Mutating a minibinder against glucose N-acetyltransferase 1

A tryptophan, large and aromatic, stands out on one helix of this site on glucose N-acetyltransferase 1 from the leotiomyceta fungi. Elsewhere the site offers proline-rich loops and several glutamates. The binder is a 69-residue miniprotein. All structures and binding changes here are computed predictions, with no laboratory measurement behind them.

Target: MVIYNPWAFSPLPTYSQDATAPPKPPRLFDILKSKRFRLVSAITITTLLALYTFVRYAVTTSGWRYRESVSRWAPSVSAVSGDDVDWSRFAYVQYVTDSAYLCNSVMLFEILHRLGSKADRLLMYPSSFKTAGDTVEGRLLREAQTKYGAKLQPIKIQRRPGGKSDTWSESYTKLLAFNQTQYSRVLSLDSDSTILQTMDELFLLPPCPVAMPRAYWITDSVVLSSQLVLVTPGADEFARIQNKIETASDKEFDMEIVNELYGNSALIIPHRPYNLLTGEFRHLENHTEYLGSDVEVWNAQEALKEAKFLHFSDWPVPKPWLNGNTTLNELKPGCVSNGEELDCTQRDMWLGFYWDFARRRKLVCGLDVK

Starting binder: MSRYEFEFRGERLDIRVRITREGDRRIVNLFPDEGTPPEDVKRVARYFIASMPNPVIRYHPAEEFERLR

Folding the sequences together gives this model.
């Protein structure tokens, strides 16, 4: 593509006449070879380089303008606190598909109650569980309601055509969080976990359809972890979810579905407060992925102090309601040696997560570890 | 933790964060991308104020993220 230079119409010393014809305008080829065209081209290139340099400089210094715009918010932000928030618009949500998980959800609501969490507590449970009954399920439902302020939401358990897959029914029930349109936002939590601190601040995040931490152990792509999901419920969003789970393959569950529908629109939240796995305490080295830093030194106690939600995810360790002392002794991590003495702090913390779960299971639910 | 870095990334916002300590205070340094809506930066600051005791929020231009490491 040849680009003309309009200044080529300036008076030129160029001479292109034949003996018998009227003067001709310069041809394009003659213009491109002219000394004037080459000079103007050099000036144009120099001007573009100067403009590029100036734009780079202006962009570098434009931080002053941006900082001034941002700084106008500081007094307004510091004046806004949780005191003016209508917490009844928000809920921590638990889902239960069968009796085996009900105690876990009640244990989480006990923690939220004891820690003074502000949002509602919603328990989605099978309508086949009768709250008035003299069953373990009825007792636990009444305990959640009367002692821990939970709101009980009976739901119908959906089964996949073809007659199998408790996992599909669990995923469907979990994703009913998207249909809880009485709330502006809900925080869905998997119950194979321990809450270490309230998480009310999550309800204050910028608008988003979902907010999720990364699955920090997956490094070759951005995959969002579904054990904790902030959801903005809505009929349209639930219709998208429902259609996807009803057509999903037998390898696609809640995590895969949410990543497919929301992976590009989700607000990614920090994983250290909200996605600490118990398995992180079973290995003594290689914490760079969790820390997100090659300069920070791993300290198990500091990591736990920062965390608000601890997920029991620790293959090959069984879930904490299935562990006996023999299994934990066989699978516990080693201690750290410095050549003179052993530091067993991290091992003891790991064991402590499982012992504390068992203790709370007995105190809150009246149930033993299997 | 002496320094923790994270990126709030969503469909229409991108705010890099560096949290450090000065004594007993946690300093939350916010580095919003140019063009990030002011309301979203305010919501992220409110999130941090609610999420930890006694934070100090500081605002910086995005290009200073690497300079202040």
């Amino acid at each position: 593509m040849v680009i003309y230079n309009p200044w080529a119409f300036s008076p030129l010393p160029t001479y292109s006449q034949d003996a018998t014809a009227p003067p001709k305008p310069p041809r394009l080829f003659d213009i491109l070879k002219s000394k004037r065209f080459r000079l103007v081209s050099a000036i144009t290139i120099t001007t573009l380089l100067a403009l590029y340099t100036f734009v780079r400089y202006a962009v570098t210094t434009s931080g002053w303008r941006y900082r001034e715009s941002v700084s106008r918010w500081a007094p307004s932000v510091s004046a806004v606190s949780g005191d003016d928030v209508d917490w009844s618009r928000f809920a921590y949500v638990q889902y239960v598909t069968d009796s085996a998980y009900l105690c876990n959800s009640v244990m989480l609501f006990e923690i939220l109650h004891r820690l003074g969490s502000k949002a509602d507590r919603l328990l989605m449970y099978p309508s086949s569980f009768k709250t008035a009954g003299d069953t373990v399920e009825g007792r636990l439902l009444r305990e959640a309601q009367t002692k821990y302020g939970a709101k009980l939401q009976p739901i119908k358990i959906q089964r996949r055509p073809g007659g199998k897959s408790d996992t599909w029914s669990e995923s469907y029930t979990k994703l009913l969080a998207f249909n809880q349109t009485q709330y502006s936002r809900v925080l869905s939590l998997d119950s194979d976990s321990t809450i270490l601190q309230t998480m009310d601040e999550l309800f204050l995040l910028p608008p988003c359809p979902v907010a999720m931490p990364r699955a920090y152990w997956i490094t070759d792509s951005v995959v969002l972890s579904s054990q904790l999901v902030l959801v903005t419920p809505g009929a349209d969003e639930f219709a998208r979810i429902q259609n996807k789970i009803e057509t999903a393959s037998d390898k696609e569950f809640d995590m895969e579905i949410v990543n497919e529908l929301y992976g590009n629109s989700a607000l990614i939240i920090p994983h250290r407060p909200y996605n600490l796995l118990t398995g992180e305490f079973r290995h003594l080295e290689n914490h760079t992925e969790y820390l997100g830093s090659d300069v920070e030194v791993w300290n198990a106690q500091e990591a736990l102090k920062e965390a608000k939600f601890l997920h029991f995810s620790d293959w090959p360790v069984p879930k904490p309601w299935l562990n006996g002392n023999t299994t934990l002794n066989e699978l516990k991590p080693g201690c750290v040696s410095n050549g003179e003495e052993l530091d067993c702090t991290q091992r003891d913390m790991w064991l402590g997560f499982y012992w504390d779960f068992a203790r709370r299971r007995k105190l809150v639910c009246g149930l033993d570890v299997k | 933790m002496s320094r923790y870095e994270f990126e709030f990334r969503g469909e229409r916002l991108d705010i890099r964060v560096r949290i450090t300590r000065e004594g007993d205070r946690r300093i939350v340094n916010l580095f919003p991308d140019e063009g990030t809506p002011p309301e979203d930066v305010k919501r992220v600051a409110r999130y941090f104020i609610a999420s930890m005791p006694n934070p100090v929020i500081r605002y910086h231009p995005a290009e200073e993220f690497e300079r202040l490491r």

Each variant adds mutations to the running best, initially the starting binder, and is compared with it.

1. Q: What does R3→H/G10→W do in two binder loops? A: Predicted affinity decreases sharply. Position 3 stays peripheral, while W10 brushes target P207 and S265 as well as A266 and L267, which glycine already grazed. The binder shifts, losing the backbone hydrogen bond from its R9 to target I268 and the packing of its F8 on target I269. This turn may need glycine's flexibility, though either mutation could be responsible.

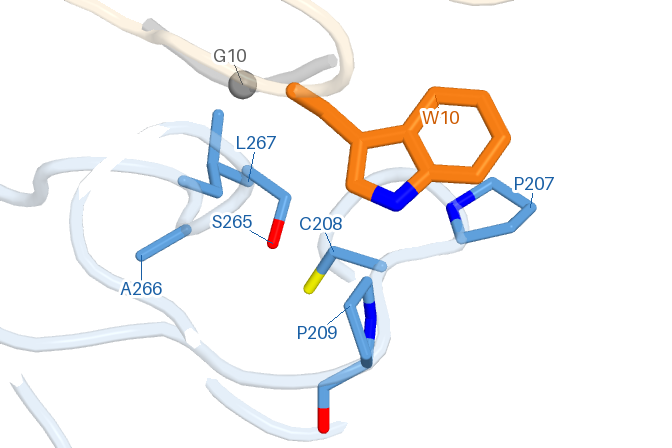
G10→W near target P207, S265, A266 and L267, with the old side chain gray, the new one orange and target residues blue. In every panel, a dashed line is a polar contact in that particular model; some don't hold up in repeat predictions, and the text doesn't count them.

2. Q: How does Y4→W/K42→Q fare? A: It is predicted to be very harmful. Y4, in the binder's first strand, rests on target P270 and R272, and K42, in its first helix, skims target W73. The variant has no reliable modelled placement, so its new contacts are unknown. The larger ring may fit poorly.

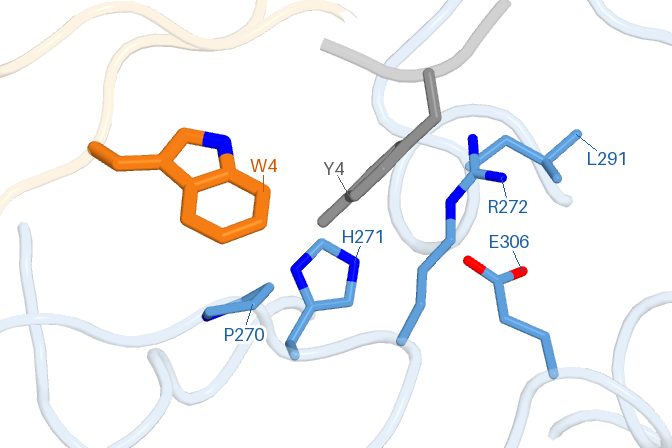
Y4→W overlaid on the earlier pose, near target P270, R272 and E306.

3. Q: What follows from G10→P/K42→Y? A: The pair is expected to reduce affinity greatly. Both original residues meet the target only lightly, and no dependable complex emerges. Proline restricts the backbone, so this again fits a need for glycine at 10, but the tyrosine could also be at fault.

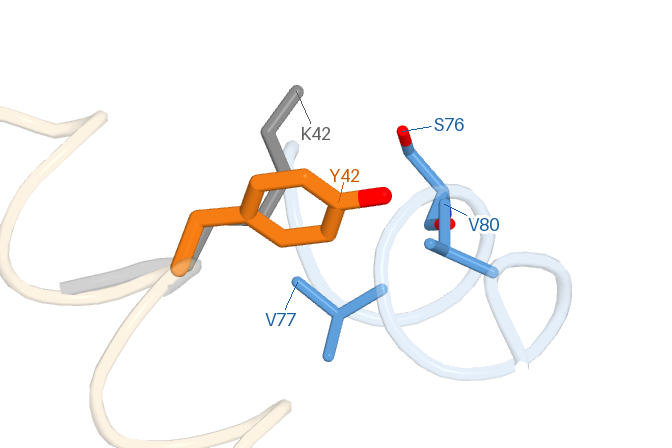
K42→Y overlaid on the earlier pose, near target S76, V77 and V80.

4. Q: What is the effect of M1→Y/S51→R? A: It is predicted to be severely damaging. The binder's terminal M1 lies against target E296. Its helical S51 sits on target E201 and makes a backbone hydrogen bond with target K308. The variant cannot be placed with confidence, perhaps because arginine is too long for that spot or is repelled by the lysine.

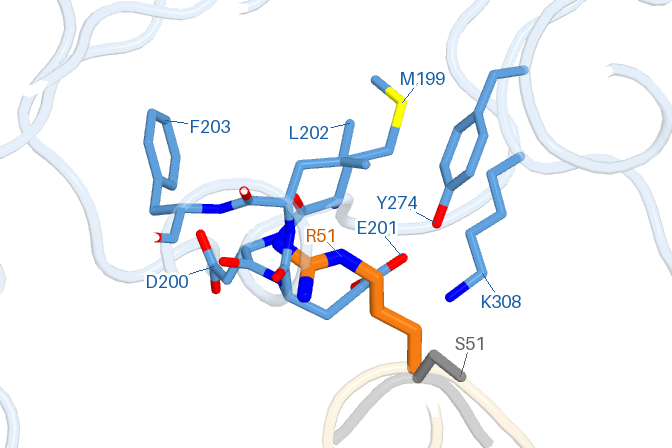
S51→R overlaid on the earlier pose, near target E201, Y274 and K308.

5. Q: How do two leucines, R9→L/R12→L, perform? A: Predicted affinity falls steeply. L9, in the first strand, packs against target I268 but lacks the backbone hydrogen bond that R9 made. L12, in the next loop, settles on target P207 and C208, where arginine only grazed P207. Binder F8 loses target I269 and P270, suggesting that the new hydrophobic contacts pull the strand out of place.

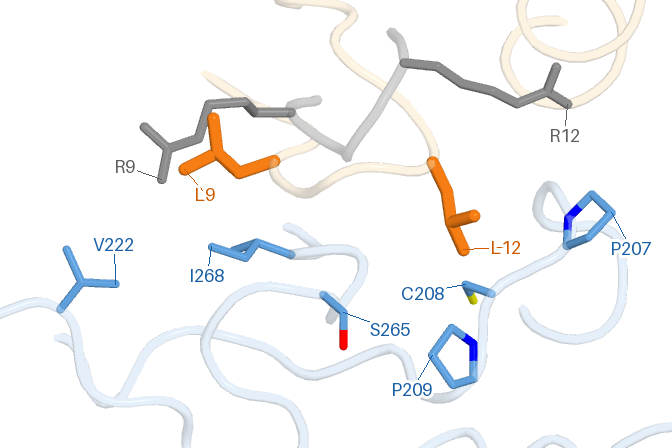
R9→L/R12→L near target P207, C208 and I268.

6. Q: What about E5→D/R9→L in the first strand? A: Predicted affinity increases, and this variant becomes the running best. Position 5 makes no lasting target contact in either form. L9 keeps the backbone hydrogen bond to target I268, although binder L13 loses target L267. Leucine plausibly suits an isoleucine neighbor, but the contacts do not explain the gain. The contrast with variant 5 casts suspicion on R12→L, unless D5 is compensating here.

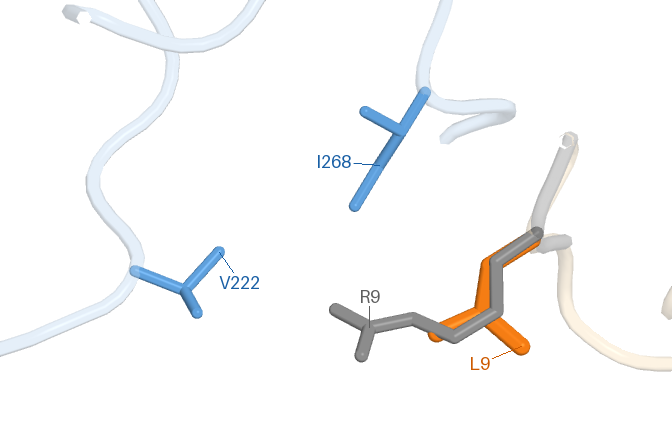
R9→L beside target V222 and I268.

7. Q: What happens with L13→E/Y59→V? A: This is predicted to be highly damaging, and no trustworthy pose results. In the running best, loop residue L13 lies on target P206, and Y59, in the fourth strand, reaches target A74. Putting a charge against proline and shortening the aromatic side chain could each spoil a nonpolar contact.

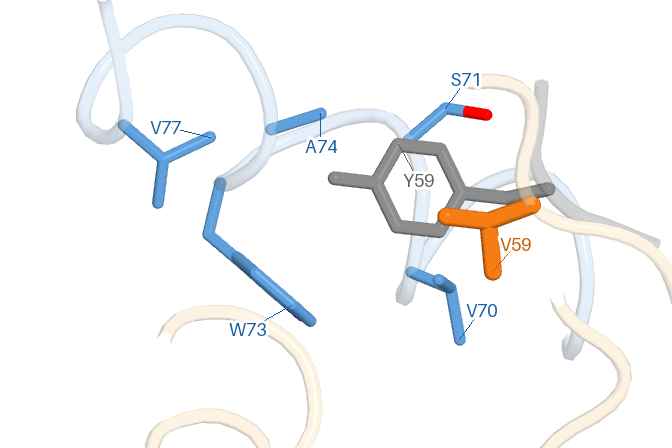
Y59→V overlaid on the earlier pose, near target V70, W73 and A74.

8. Q: How does E11→T/V41→R compare? A: A large drop in affinity is predicted. In the binder's loop, T11 only brushes target S265, on which glutamate packed. In its helix, R41 loses valine's light contact with target W73. The binder moves, taking its F8 off target P270 and its Y59 off target A74. A long, charged side chain may fit badly at 41.

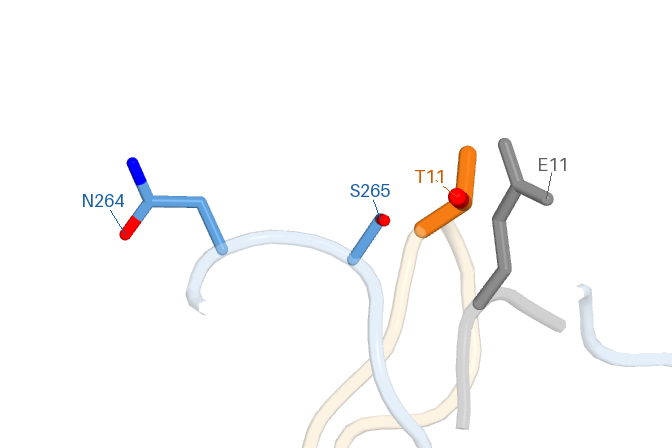
E11→T beside target N264 and S265.

9. Q: What does K42→M/P61→I bring? A: It is expected to reduce affinity substantially. M42 lies on target W73, whereas lysine meets target V77 in the running best. Loop residue I61 gives up proline's packing on target Y66 and R67. The pose changes, and binder E11, D40 and A50 lose their packing too. Proline's rigidity may have helped position this end of the binder.

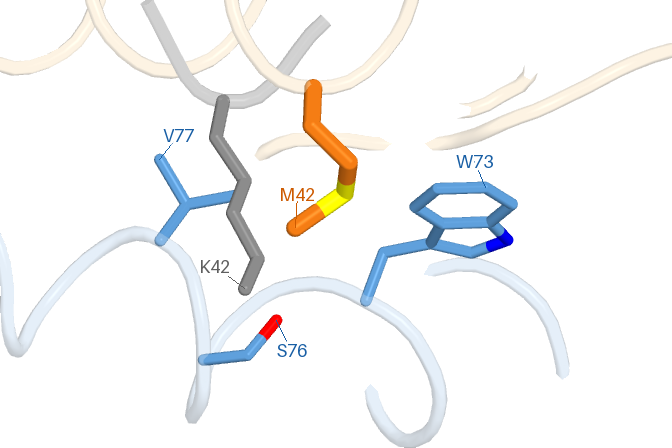
K42→M near target W73, S76 and V77.

10. Q: What is the result of P32→F/Y59→M? A: The pair is predicted to be very harmful, leaving no credible placement. P32, in the third strand, only skirts target Y66, while Y59 rests on target A74. Neither valine nor methionine has substituted well at 59, which hints that the ring matters, although both came with another mutation.

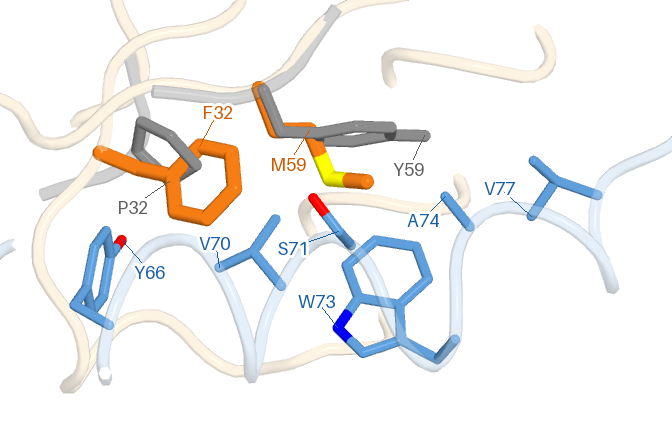
P32→F/Y59→M overlaid on the earlier pose, near target Y66, V70, W73 and A74.

11. Q: Where does F6→V/P38→F lead? A: Predicted affinity decreases markedly. In the first strand, F6 covers target I268, I269 and P270, but V6 reaches only P270. In the helix, F38 trades proline's contact with target W73 for Y66, S69 and V70. As the binder shifts, its A45 meets target W73 and its Y4 leaves target P270. The new helix contacts apparently do not offset what is lost.

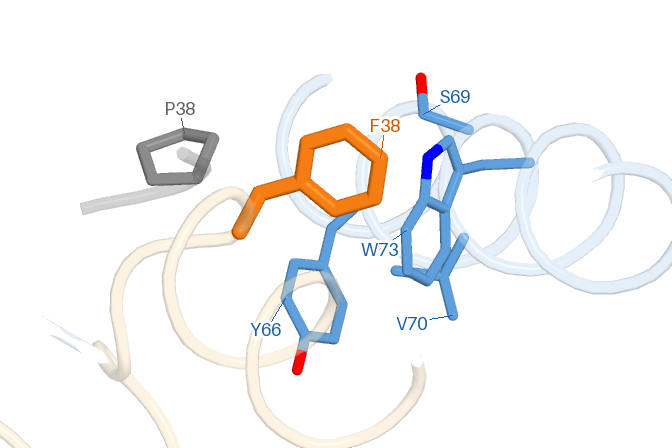
P38→F near target Y66, S69, V70 and W73.

12. Q: How does the helix take V41→L/A50→D? A: The change is predicted to be strongly damaging, with no reliable pose. Binder V41 lightly touches target W73, and binder A50 sits against target E201. Aspartate would put one negative charge beside another, a likely penalty, and leucine's extra bulk may contribute.

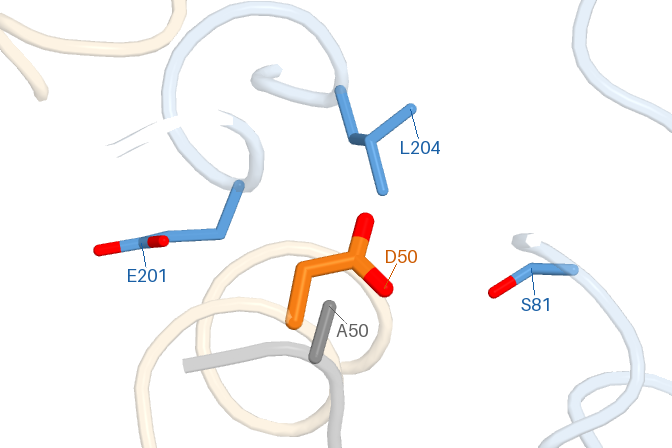
A50→D overlaid on the earlier pose, near target S81, E201 and L204.

13. Q: And A50→D/S51→I? A: Predicted affinity again falls a long way. D50 scarcely reaches target E201, consistent with repulsion. I51 packs on target E201 and K308 but lacks serine's backbone hydrogen bond to K308. The binder moves, and its Y59 leaves target A74. With variants 4 and 12, this suggests that both positions prefer small, uncharged residues.

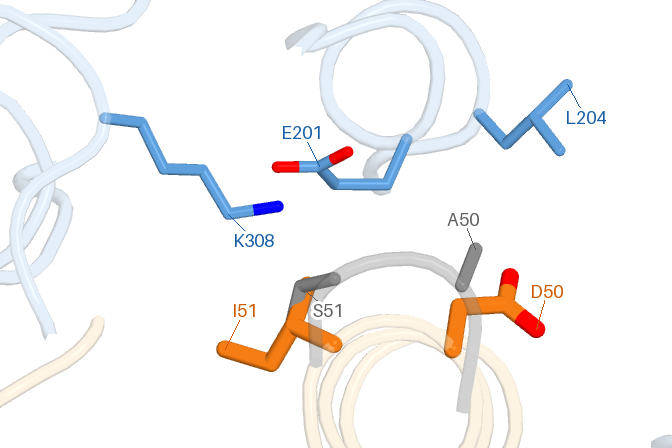
A50→D/S51→I near target E201, L204 and K308.

14. Q: What comes of F6→Y/L68→R? A: It is expected to enhance affinity and becomes the running best. Y6 keeps target P270, exchanges I268 and I269 for P273 and E306, and hydrogen-bonds to E306. In the adjusted pose, binder Y4 moves from target P270 and R272 to E306, L13 replaces F8 on target L267, and binder Y47 gains target L202. Position 68, in the tail, stays clear of the target. Tyrosine's hydroxyl is therefore the likelier cause, though it is not tested alone.

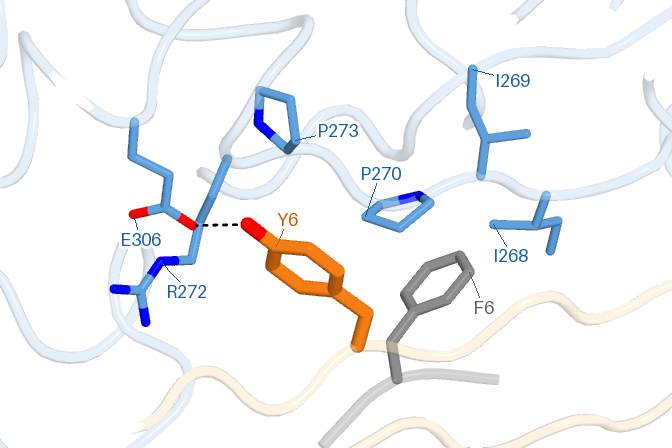
F6→Y near target I268, I269, P270, P273 and E306.

15. Q: What does Y4→R/R43→S do? A: It is predicted to be tolerated, with affinity about level, so the running best stands. Where tyrosine packed on target E306, R4 forms salt bridges with E296 and E306, but it also approaches the positive target R272. S43, in the helix, keeps target P206 and drops P207. The pose shifts, and binder Y6 loses target P273. Gains and losses may cancel.

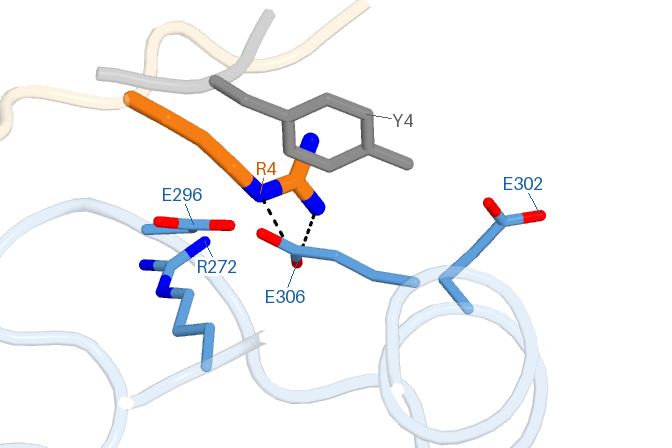
Y4→R among target R272, E296, E302 and E306.

16. Q: How does S2→K/K42→E turn out? A: It is predicted to be very harmful. K2, near the binder's start, only grazes target E302, as serine did. E42 packs on target W73, which lysine just skimmed, and the binder shifts. These contacts do not account for so large a loss. Every replacement of K42 has fared badly, though never as a lone mutation.

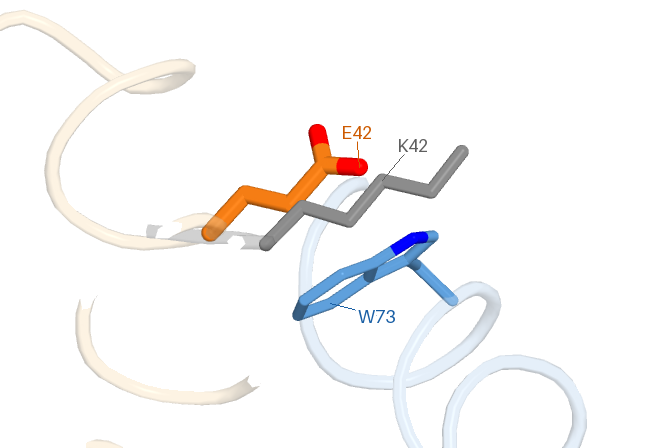
K42→E beside target W73.

The best design overall is variant 14, which carries E5→D/F6→Y/R9→L/L68→R. Its modelled interface is confident, and its predicted affinity exceeds that of the starting binder.

Final binder: MSRYDYEFLGERLDIRVRITREGDRRIVNLFPDEGTPPEDVKRVARYFIASMPNPVIRYHPAEEFERRR

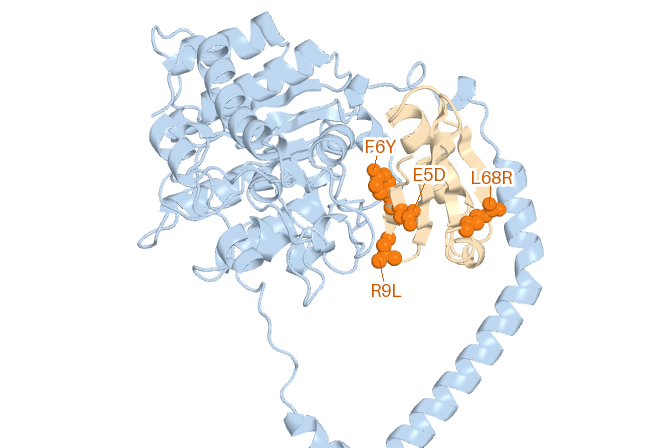
The final complex, with the target pale blue, the binder pale orange and the side chains that differ from the start as orange spheres.

The predictions favor a binder whose first strand lies along target I268 to P273. They favor an aromatic residue at binder position 6, preferably tyrosine for its hydrogen bond to target E306. Binder F8 covers target L205, I269 and P270, while position 9 keeps a backbone hydrogen bond to target I268, with leucine adding packing. Position 4 can hold tyrosine or, alongside R43→S, arginine.

In the binder's helix, the favored arrangement has compact P38 and V41 at target W73, and D40, R43 and V44 around target P206. Binder Y47 packs on target E201, L202 and L205 and hydrogen-bonds to target Y274, though no variant tests it. Small A50 and S51 fit against target E201. Outside the helix, nonpolar L13 on target P206 and L267 and aromatic Y59 on target V70 appear worth keeping.

The predictions disfavor an acid at binder position 50, bulk at 38, 41 or 51, a small side chain at 6, leucine at 12, and replacing G10, K42 or P61. Since mutations come in pairs, each warning is an inference. Extra contacts often accompany lower predicted affinity when existing packing or backbone hydrogen bonds are lost.